# Side-chain replacements in a minibinder against peptide deformylase

This site on *Synechococcus* peptide deformylase asks a binder to cover nonpolar side chains while accommodating nearby charges and exposed loop backbone. Burying the first is generally favorable, but burying the others costs hydration unless they find new partners. The starting design is a 66-residue minibinder with three helices and a short C-terminal tail. All structures and binding effects described here come from computation, not experiment.

Target sequence: MSIRSVLRIGHPSLRGRSTEIPDDWFGSQRLQTLIDDLFDTKSACSGAGIAAPQIGEPWRVFVLGMKHNPRYPEAPPLPERVVINPVFKAIGEESTTFWEGCLSVPGLRGEVKRSKYIHLQYQDQDGASHQEELEGFHARAIQHEVDHLDGVFFTDRLTRTVAFGFIDELQAHGLIP

Starting binder: QSSEELLEEKFNKSYDLIYEISGGNENTLKYFEQIYEEIKKEKDPEKALKELKDAAEEFIYSLLYY

Modelled complex:
């Protein structure tokens, strides 16, 4: 278990497509160490999610969740989730537009349009298959993390070229929460 | 407690949290209030509560990295 260095946008390995976890990895120490490192790195950075390529591991794995937020202690917890080999589809045409940020683009936010409802297929850390319908922030976060597995960043999906800036400037001018 | 009173109670709790997170930002609070006015038009009380929860979560978590 270790806190890993987070690769930042401009690092060429972030733009590759990550590889699916093979079936014979489930139950292995190698896969468990990767998952543990993802959670440890995410927690050390006070993040709600991180994808394996962001720590230099080009595998189709990401984790979400935040049991405890020391900056916003009254915020409800975000349930922890391990997502391996995900595939999603939009449900309907409805979308939401909100500001996103990621650990690979530190201090910056961009406004992104995402599908409001998705159907997600994935495997958990034991290799069991799951299907879920997700909406709102959870759907947004999943779409954001799957993009990382495809070498795509929220900065590639801005609603407008100018809808991008430093979090402190955006907050000071009432452009984000 | 009526369904309308429950919805308003949940709105007020979410509003207070968004106030703390946003530092009392007037534009953020006004935008959340506008969303709430649209949610109040929903006739199904369970759907209205779900929509309010979803909207509040997007405001609360929008500052996180993911």
């Amino acid at each position: 278990m270790s806190i890993r260095s987070v690769l930042r946008i401009g690092h060429p390995s972030l733009r590759g497509r990550s590889t699916e976890i093979p079936d014979d990895w489930f139950g292995s120490q190698r896969l468990q160490t990767l998952i543990d490192d993802l959670f440890d790195t995410k927690s050390a950075c006070s993040g709600a999610g991180i994808a394996a390529p962001q720590i230099g591991e080009p595998w189709r794995v990401f984790v979400l969740g935040m049991k405890h937020n020391p900056r916003y202690p009254e915020a409800p917890p975000l349930p922890e989730r391990v997502v391996i080999n995900p595939v999603f589809k939009a449900i309907g045409e409805e979308s939401t537009t909100f500001w996103e940020g990621c650990l690979s683009v530190p201090g910056l936010r961009g406004e992104v349009k995402r599908s409001k409802y998705i159907h997600l297929q994935y495997q958990d850390q034991d290799g069991a298959s799951h299907q879920e319908e997700l909406e709102g922030f959870h759907a947004r976060a999943i779409q954001h993390e799957v993009d990382h597995l495809d070498g795509v960043f929220f900065t590639d999906r801005l609603t407008r070229t100018v809808a991008f800036g430093f979090i402190d400037e955006l907050q000071a001018h009432g452009l984000i929460p | 407690q009526s369904s309308e009173e429950l919805l308003e109670e949940k709105f007020n709790k979410s509003y207070d949290l968004i106030y703390e997170i946003s530092g009392g930002n007037e534009n953020t609070l006004k935008y959340f209030e506008q969303i709430y006015e649209e949610i109040k038009k929903e006739k199904d009380p369970e759907k209205a509560l779900k929509e309010l929860k979803d909207a509040a979560e997007e405001f609360i978590y929008s500052l996180l990295y993911y």

Each step is compared with the parent sequence, the best design up to that point.

## Step 1: I60V

I60V leaves predicted binding essentially unchanged. In the binder's third helix, Ile60 only grazes target Ala75 and Pro76, and valine grazes Ala75 alone. The deleted methylene probably contributes little, and the parent sequence stands.

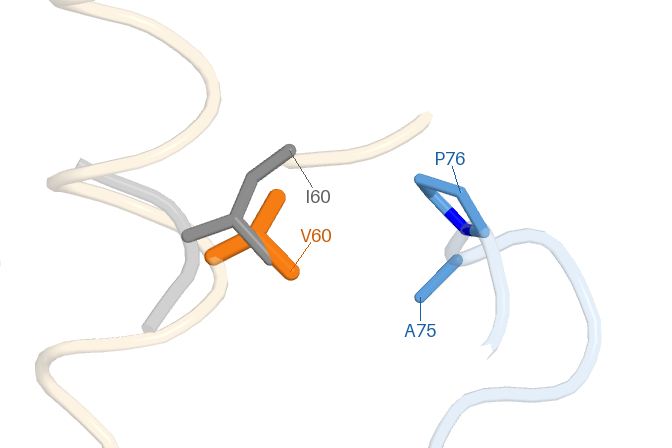
I60V beside target Ala75 and Pro76, with the old side chain gray, the new one orange and target residues blue. Here and below, any dashes link polar atoms that lie close in one sampled model; a bond that most other predictions lack is treated as absent in the text.

## Step 2: K50Y

With K50Y, computed binding holds steady. Lys50, in the third helix, forms a salt bridge with target Glu135, whereas tyrosine hydrogen-bonds to that residue and rests against it. The two interactions appear comparable in value, and lysine stays.

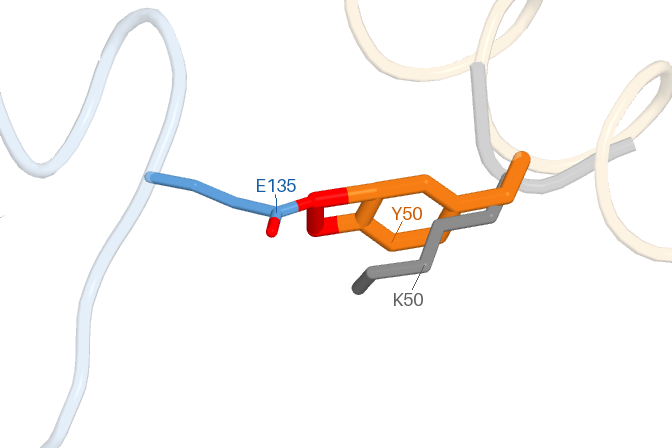
K50Y with target Glu135.

## Step 3: Y65F

Y65F is predicted to strengthen binding. In the tail, Tyr65 lies against target Gly101, Cys102, Leu103, Pro106 and Arg109, with hydrogen bonds to the backbone of Ala48, Gly49 and Gly107. Phenylalanine settles instead against target Ser46, Gly47, Ala48 and Met66.

The pose shifts too: binder Leu64 reaches target Tyr72, while binder Asn25, Glu57 and Leu63 lose hydrogen bonds. A ring without a hydroxyl may be easier to bury in the new location. Phe65 is carried forward.

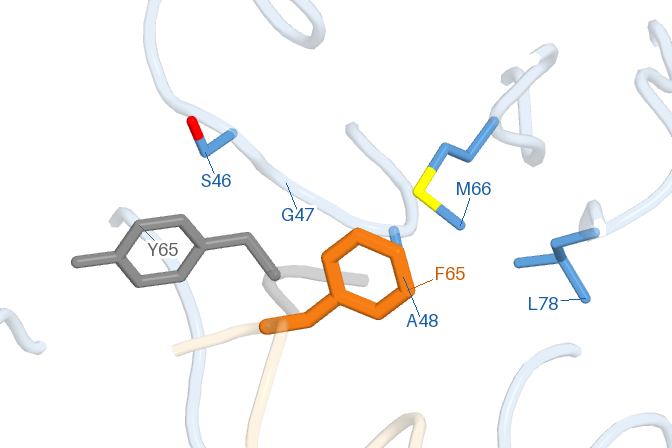
Y65F near target Ser46, Gly47, Ala48, Met66 and Leu78, with the old binder laid onto the new pose.

## Step 4: Y61I

Computed binding drops sharply with Y61I. Tyr61, in the third helix, contacts target Leu78 and Phe137 and hydrogen-bonds to the backbone of Pro76. The variant cannot be placed reliably, so its contacts are unknown. A shorter, branched side chain plausibly fails to replace the broad ring, and tyrosine is retained.

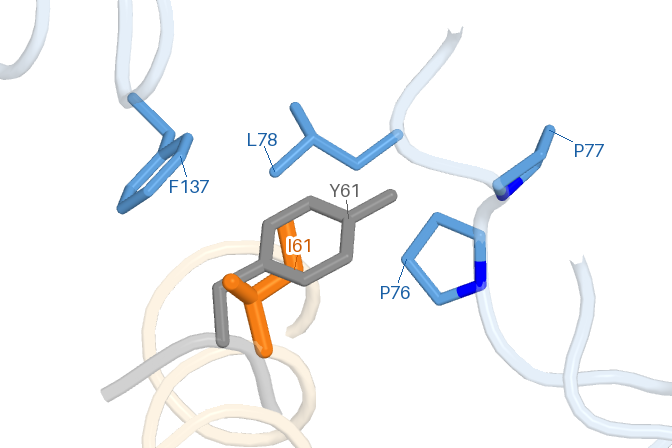
Y61I with target Pro76, Pro77, Leu78 and Phe137.

## Step 5: D54E + F65Y

This pair is expected to hurt binding. Glutamate preserves the negative charge that Asp54, in the third helix, holds near target Glu135, while tyrosine restores a hydroxyl to the ring beside target Met66. No dependable pose emerges. The loss agrees with step 3 but cannot be assigned to either replacement, and neither is kept.

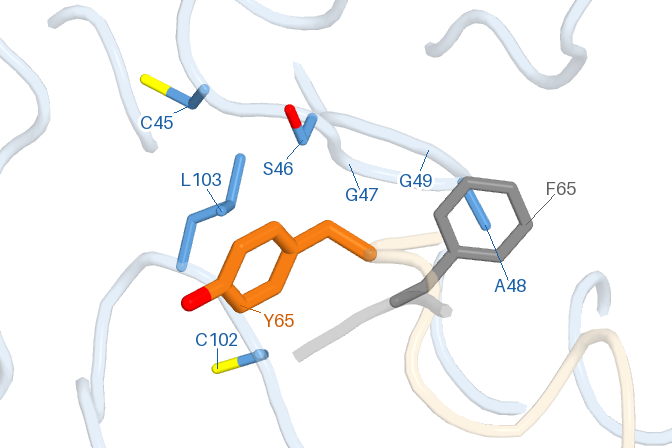
F65Y near target Cys45 to Gly49, Cys102 and Leu103, with the variant laid onto the earlier design's pose.

## Step 6: Y66N

The Y66N variant is predicted to bind more tightly. Although well packed in the starting design, the terminal Tyr66 now merely brushes target Leu103, Arg109 and Ile167. Asparagine hydrogen-bonds to the backbone of target Cys45 and pairs its own backbone with that of Ser46.

Binder Asn27 and Tyr61 also gain hydrogen bonds, to the backbone of target Ala172 and Pro77 respectively. A compact polar residue seems to suit the exposed loop better than an underused ring. Asn66 joins the parent sequence.

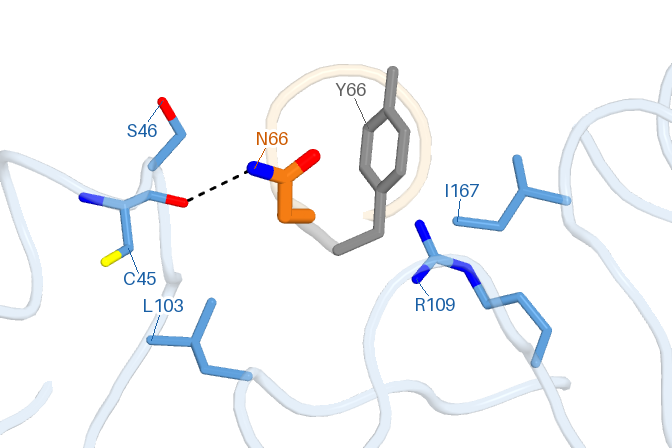
Y66N with target Cys45, Ser46, Leu103, Arg109 and Ile167.

## Step 7: D54H

Computed binding goes up with D54H. Asp54 places a negative charge beside target Glu135. Histidine hydrogen-bonds to that glutamate and fits against it, Lys116 and Gly136. Exchanging repulsion for a complementary contact probably explains the gain, and His54 is adopted.

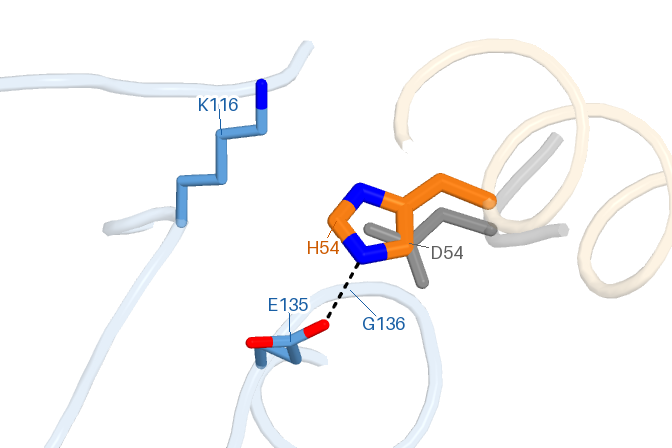
D54H with target Lys116, Glu135 and Gly136.

## Step 8: I21K

I21K is predicted to weaken binding greatly. Both side chains reach from the first helix to target Tyr72, but the variant loses the hydrogen bond from binder His54 to target Glu135. Lysine may be a poorer cover for the ring, or be repelled by target Arg71, though the contacts do not account for so large a loss. Ile21 remains.

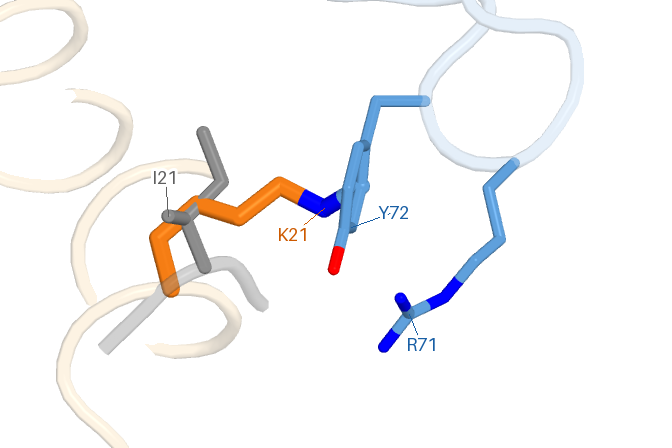
I21K beside target Arg71 and Tyr72.

## Step 9: Y31F + K50R

Together these replacements score level with the parent sequence. In the second helix, Phe31 keeps tyrosine's contacts with target Ile176 and Pro177 and adds Leu175. Arg50 preserves lysine's salt bridge to target Glu135. Both apparently do much the same work as before, and the pair is set aside.

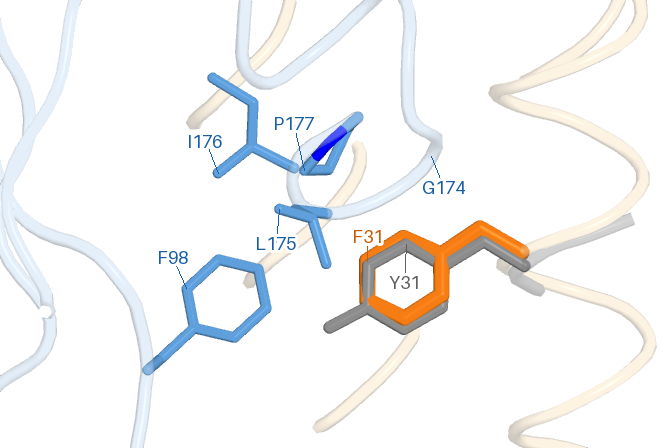
Y31F with target Phe98 and Gly174 to Pro177.

## Step 10: E58Y

E58Y is expected neither to help nor to hurt. Glu58, in the third helix, lies against target Phe98 and forms a salt bridge with Arg140. Tyrosine gives up the bridge, keeps Phe98, reaches Pro177 and hydrogen-bonds to the backbone of Trp99. Binder Phe59 and Phe65 meanwhile lose contacts with target Phe98 and Arg109, respectively. Gains and losses seem to cancel, so Glu58 stays.

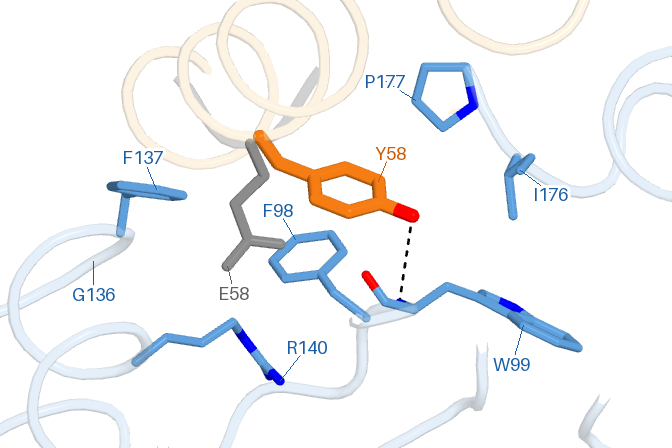
E58Y with target Phe98, Trp99, Arg140 and Pro177.

## Step 11: E57P

The E57P variant scores far below the parent sequence. Proline touches target Pro76 as glutamate does, but it lacks a backbone amide hydrogen and may distort the third helix. Consistent with this, binder Lys50 loses its salt bridge, and target Phe98 is contacted by binder Ser62 in place of Phe59. The replacement is discarded.

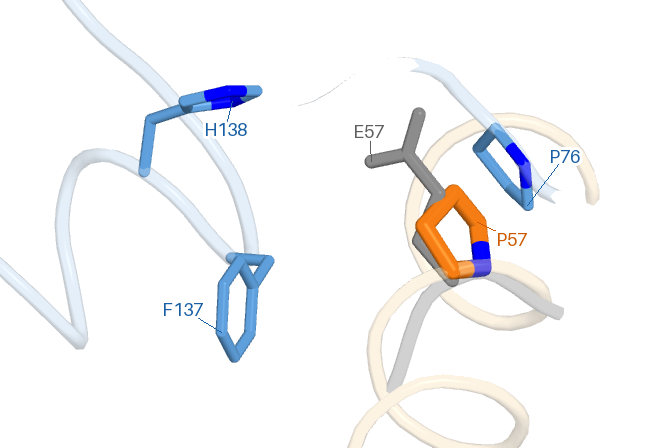
E57P near target Pro76, Phe137 and His138.

## Step 12: E51Q + E57K

Predicted binding falls steeply with this pair. In the third helix, Gln51 forfeits glutamate's salt bridge to target Lys116 and finds no steady partner. Lys57 still touches target Pro76, but binder Phe59 again leaves target Phe98. Removing two negative charges and adding a positive one may be unfavorable here, although the individual effects cannot be separated. Both glutamates are retained.

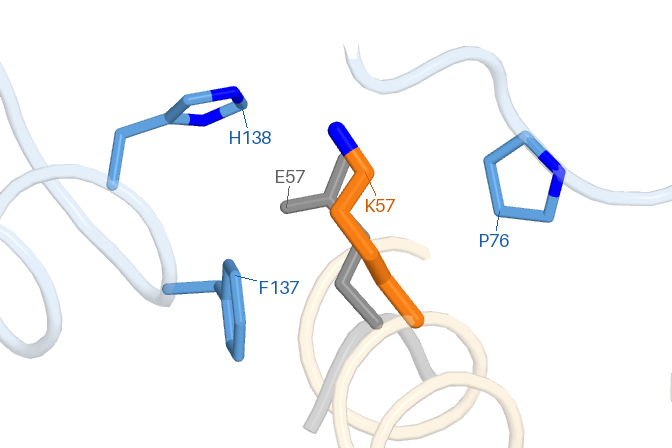
E57K near target Pro76, Phe137 and His138.

## Step 13: K50R + Y61F

This combination is expected to help binding. Arg50 only skims target Tyr117 and Glu135, without lysine's salt bridge. Phe61 surrenders tyrosine's hydrogen bonds to the backbone of target Pro76 and Pro77 but stays against Pro76, Leu78 and Phe137.

The ring therefore appears more important than its hydroxyl in this nonpolar patch. The contacts do not show where the gain arises, and neither replacement is tested alone. Both enter the parent sequence.

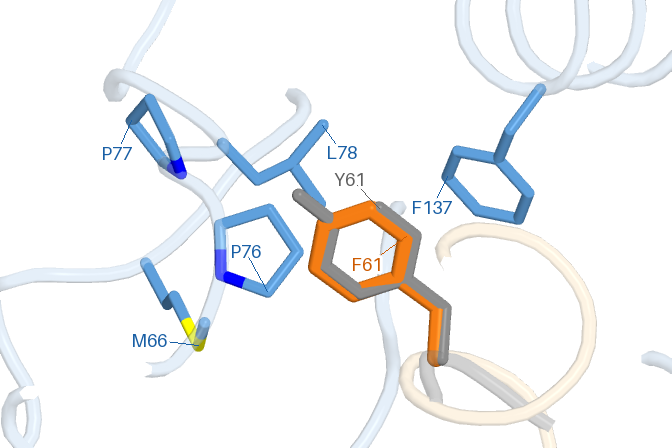
Y61F with target Met66, Pro76, Pro77, Leu78 and Phe137.

## Step 14: F61L + F65Y

The resulting design is predicted to bind more weakly. Leu61 retains target Phe137 but loses Pro76 and Leu78. Tyr65 keeps target Ala48 and Met66 but loses Gly47, Leu78 and a backbone hydrogen bond to Arg109. Reduced nonpolar coverage is a likely cause, with each replacement's share unresolved. Both phenylalanines stay.

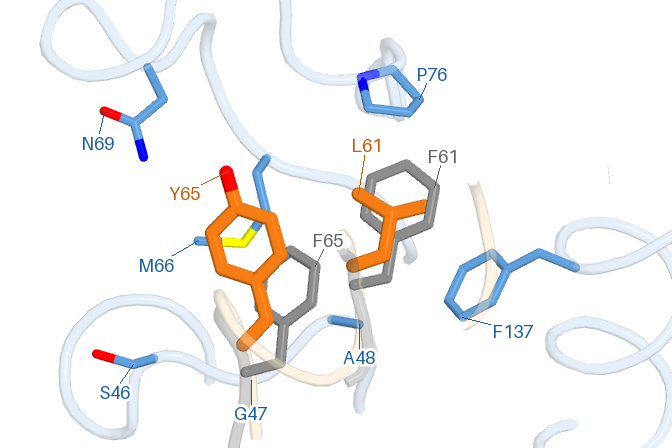
F61L + F65Y with target Gly47, Ala48, Met66, Pro76 and Phe137.

## Step 15: E51D

Computed binding barely moves with E51D. Glu51 is by now only marginally in contact with target Lys116. Aspartate forms a salt bridge with it, but binder Lys47 also comes near that positive charge, perhaps offsetting the benefit. The parent sequence is unchanged.

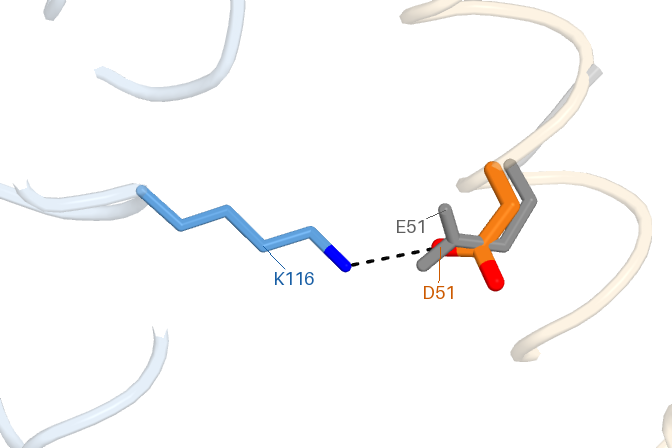
E51D with target Lys116.

## The resulting design

The best design is that of step 13, carrying K50R + D54H + Y61F + Y65F + Y66N. It has a confidently modelled interface and is predicted to bind far more tightly than the starting design.

Final binder: QSSEELLEEKFNKSYDLIYEISGGNENTLKYFEQIYEEIKKEKDPEKALRELKHAAEEFIFSLLFN

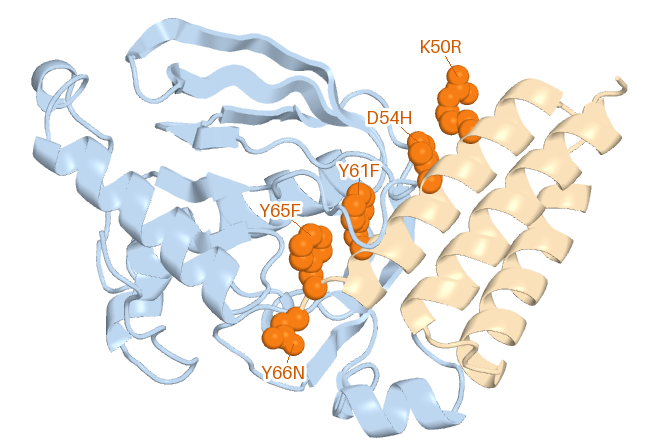
The final complex, with the target pale blue, the binder pale orange and side chains that differ from the start as orange spheres.

## What the target asks of a binder

The predictions favor an interface carried by the binder's third helix and tail. They favor an aromatic ring at 61, against target Pro76, Leu78 and Phe137, and phenylalanine at 65, against Ala48 and Met66. Compact polar asparagine at 66 suits the backbone of target Cys45 and Ser46, and histidine at 54 complements Glu135. Binder Ile21 covers target Tyr72, while Tyr31 and Phe59 help cover Pro177. Positions 50, 58 and 60 tolerate the alternatives tried.

The predictions argue against lysine at 21, proline at 57, an acid at 54 and isoleucine at 61. Leucine at 61 and the E51Q + E57K pair also look unfavorable, though that evidence comes only from combined replacements.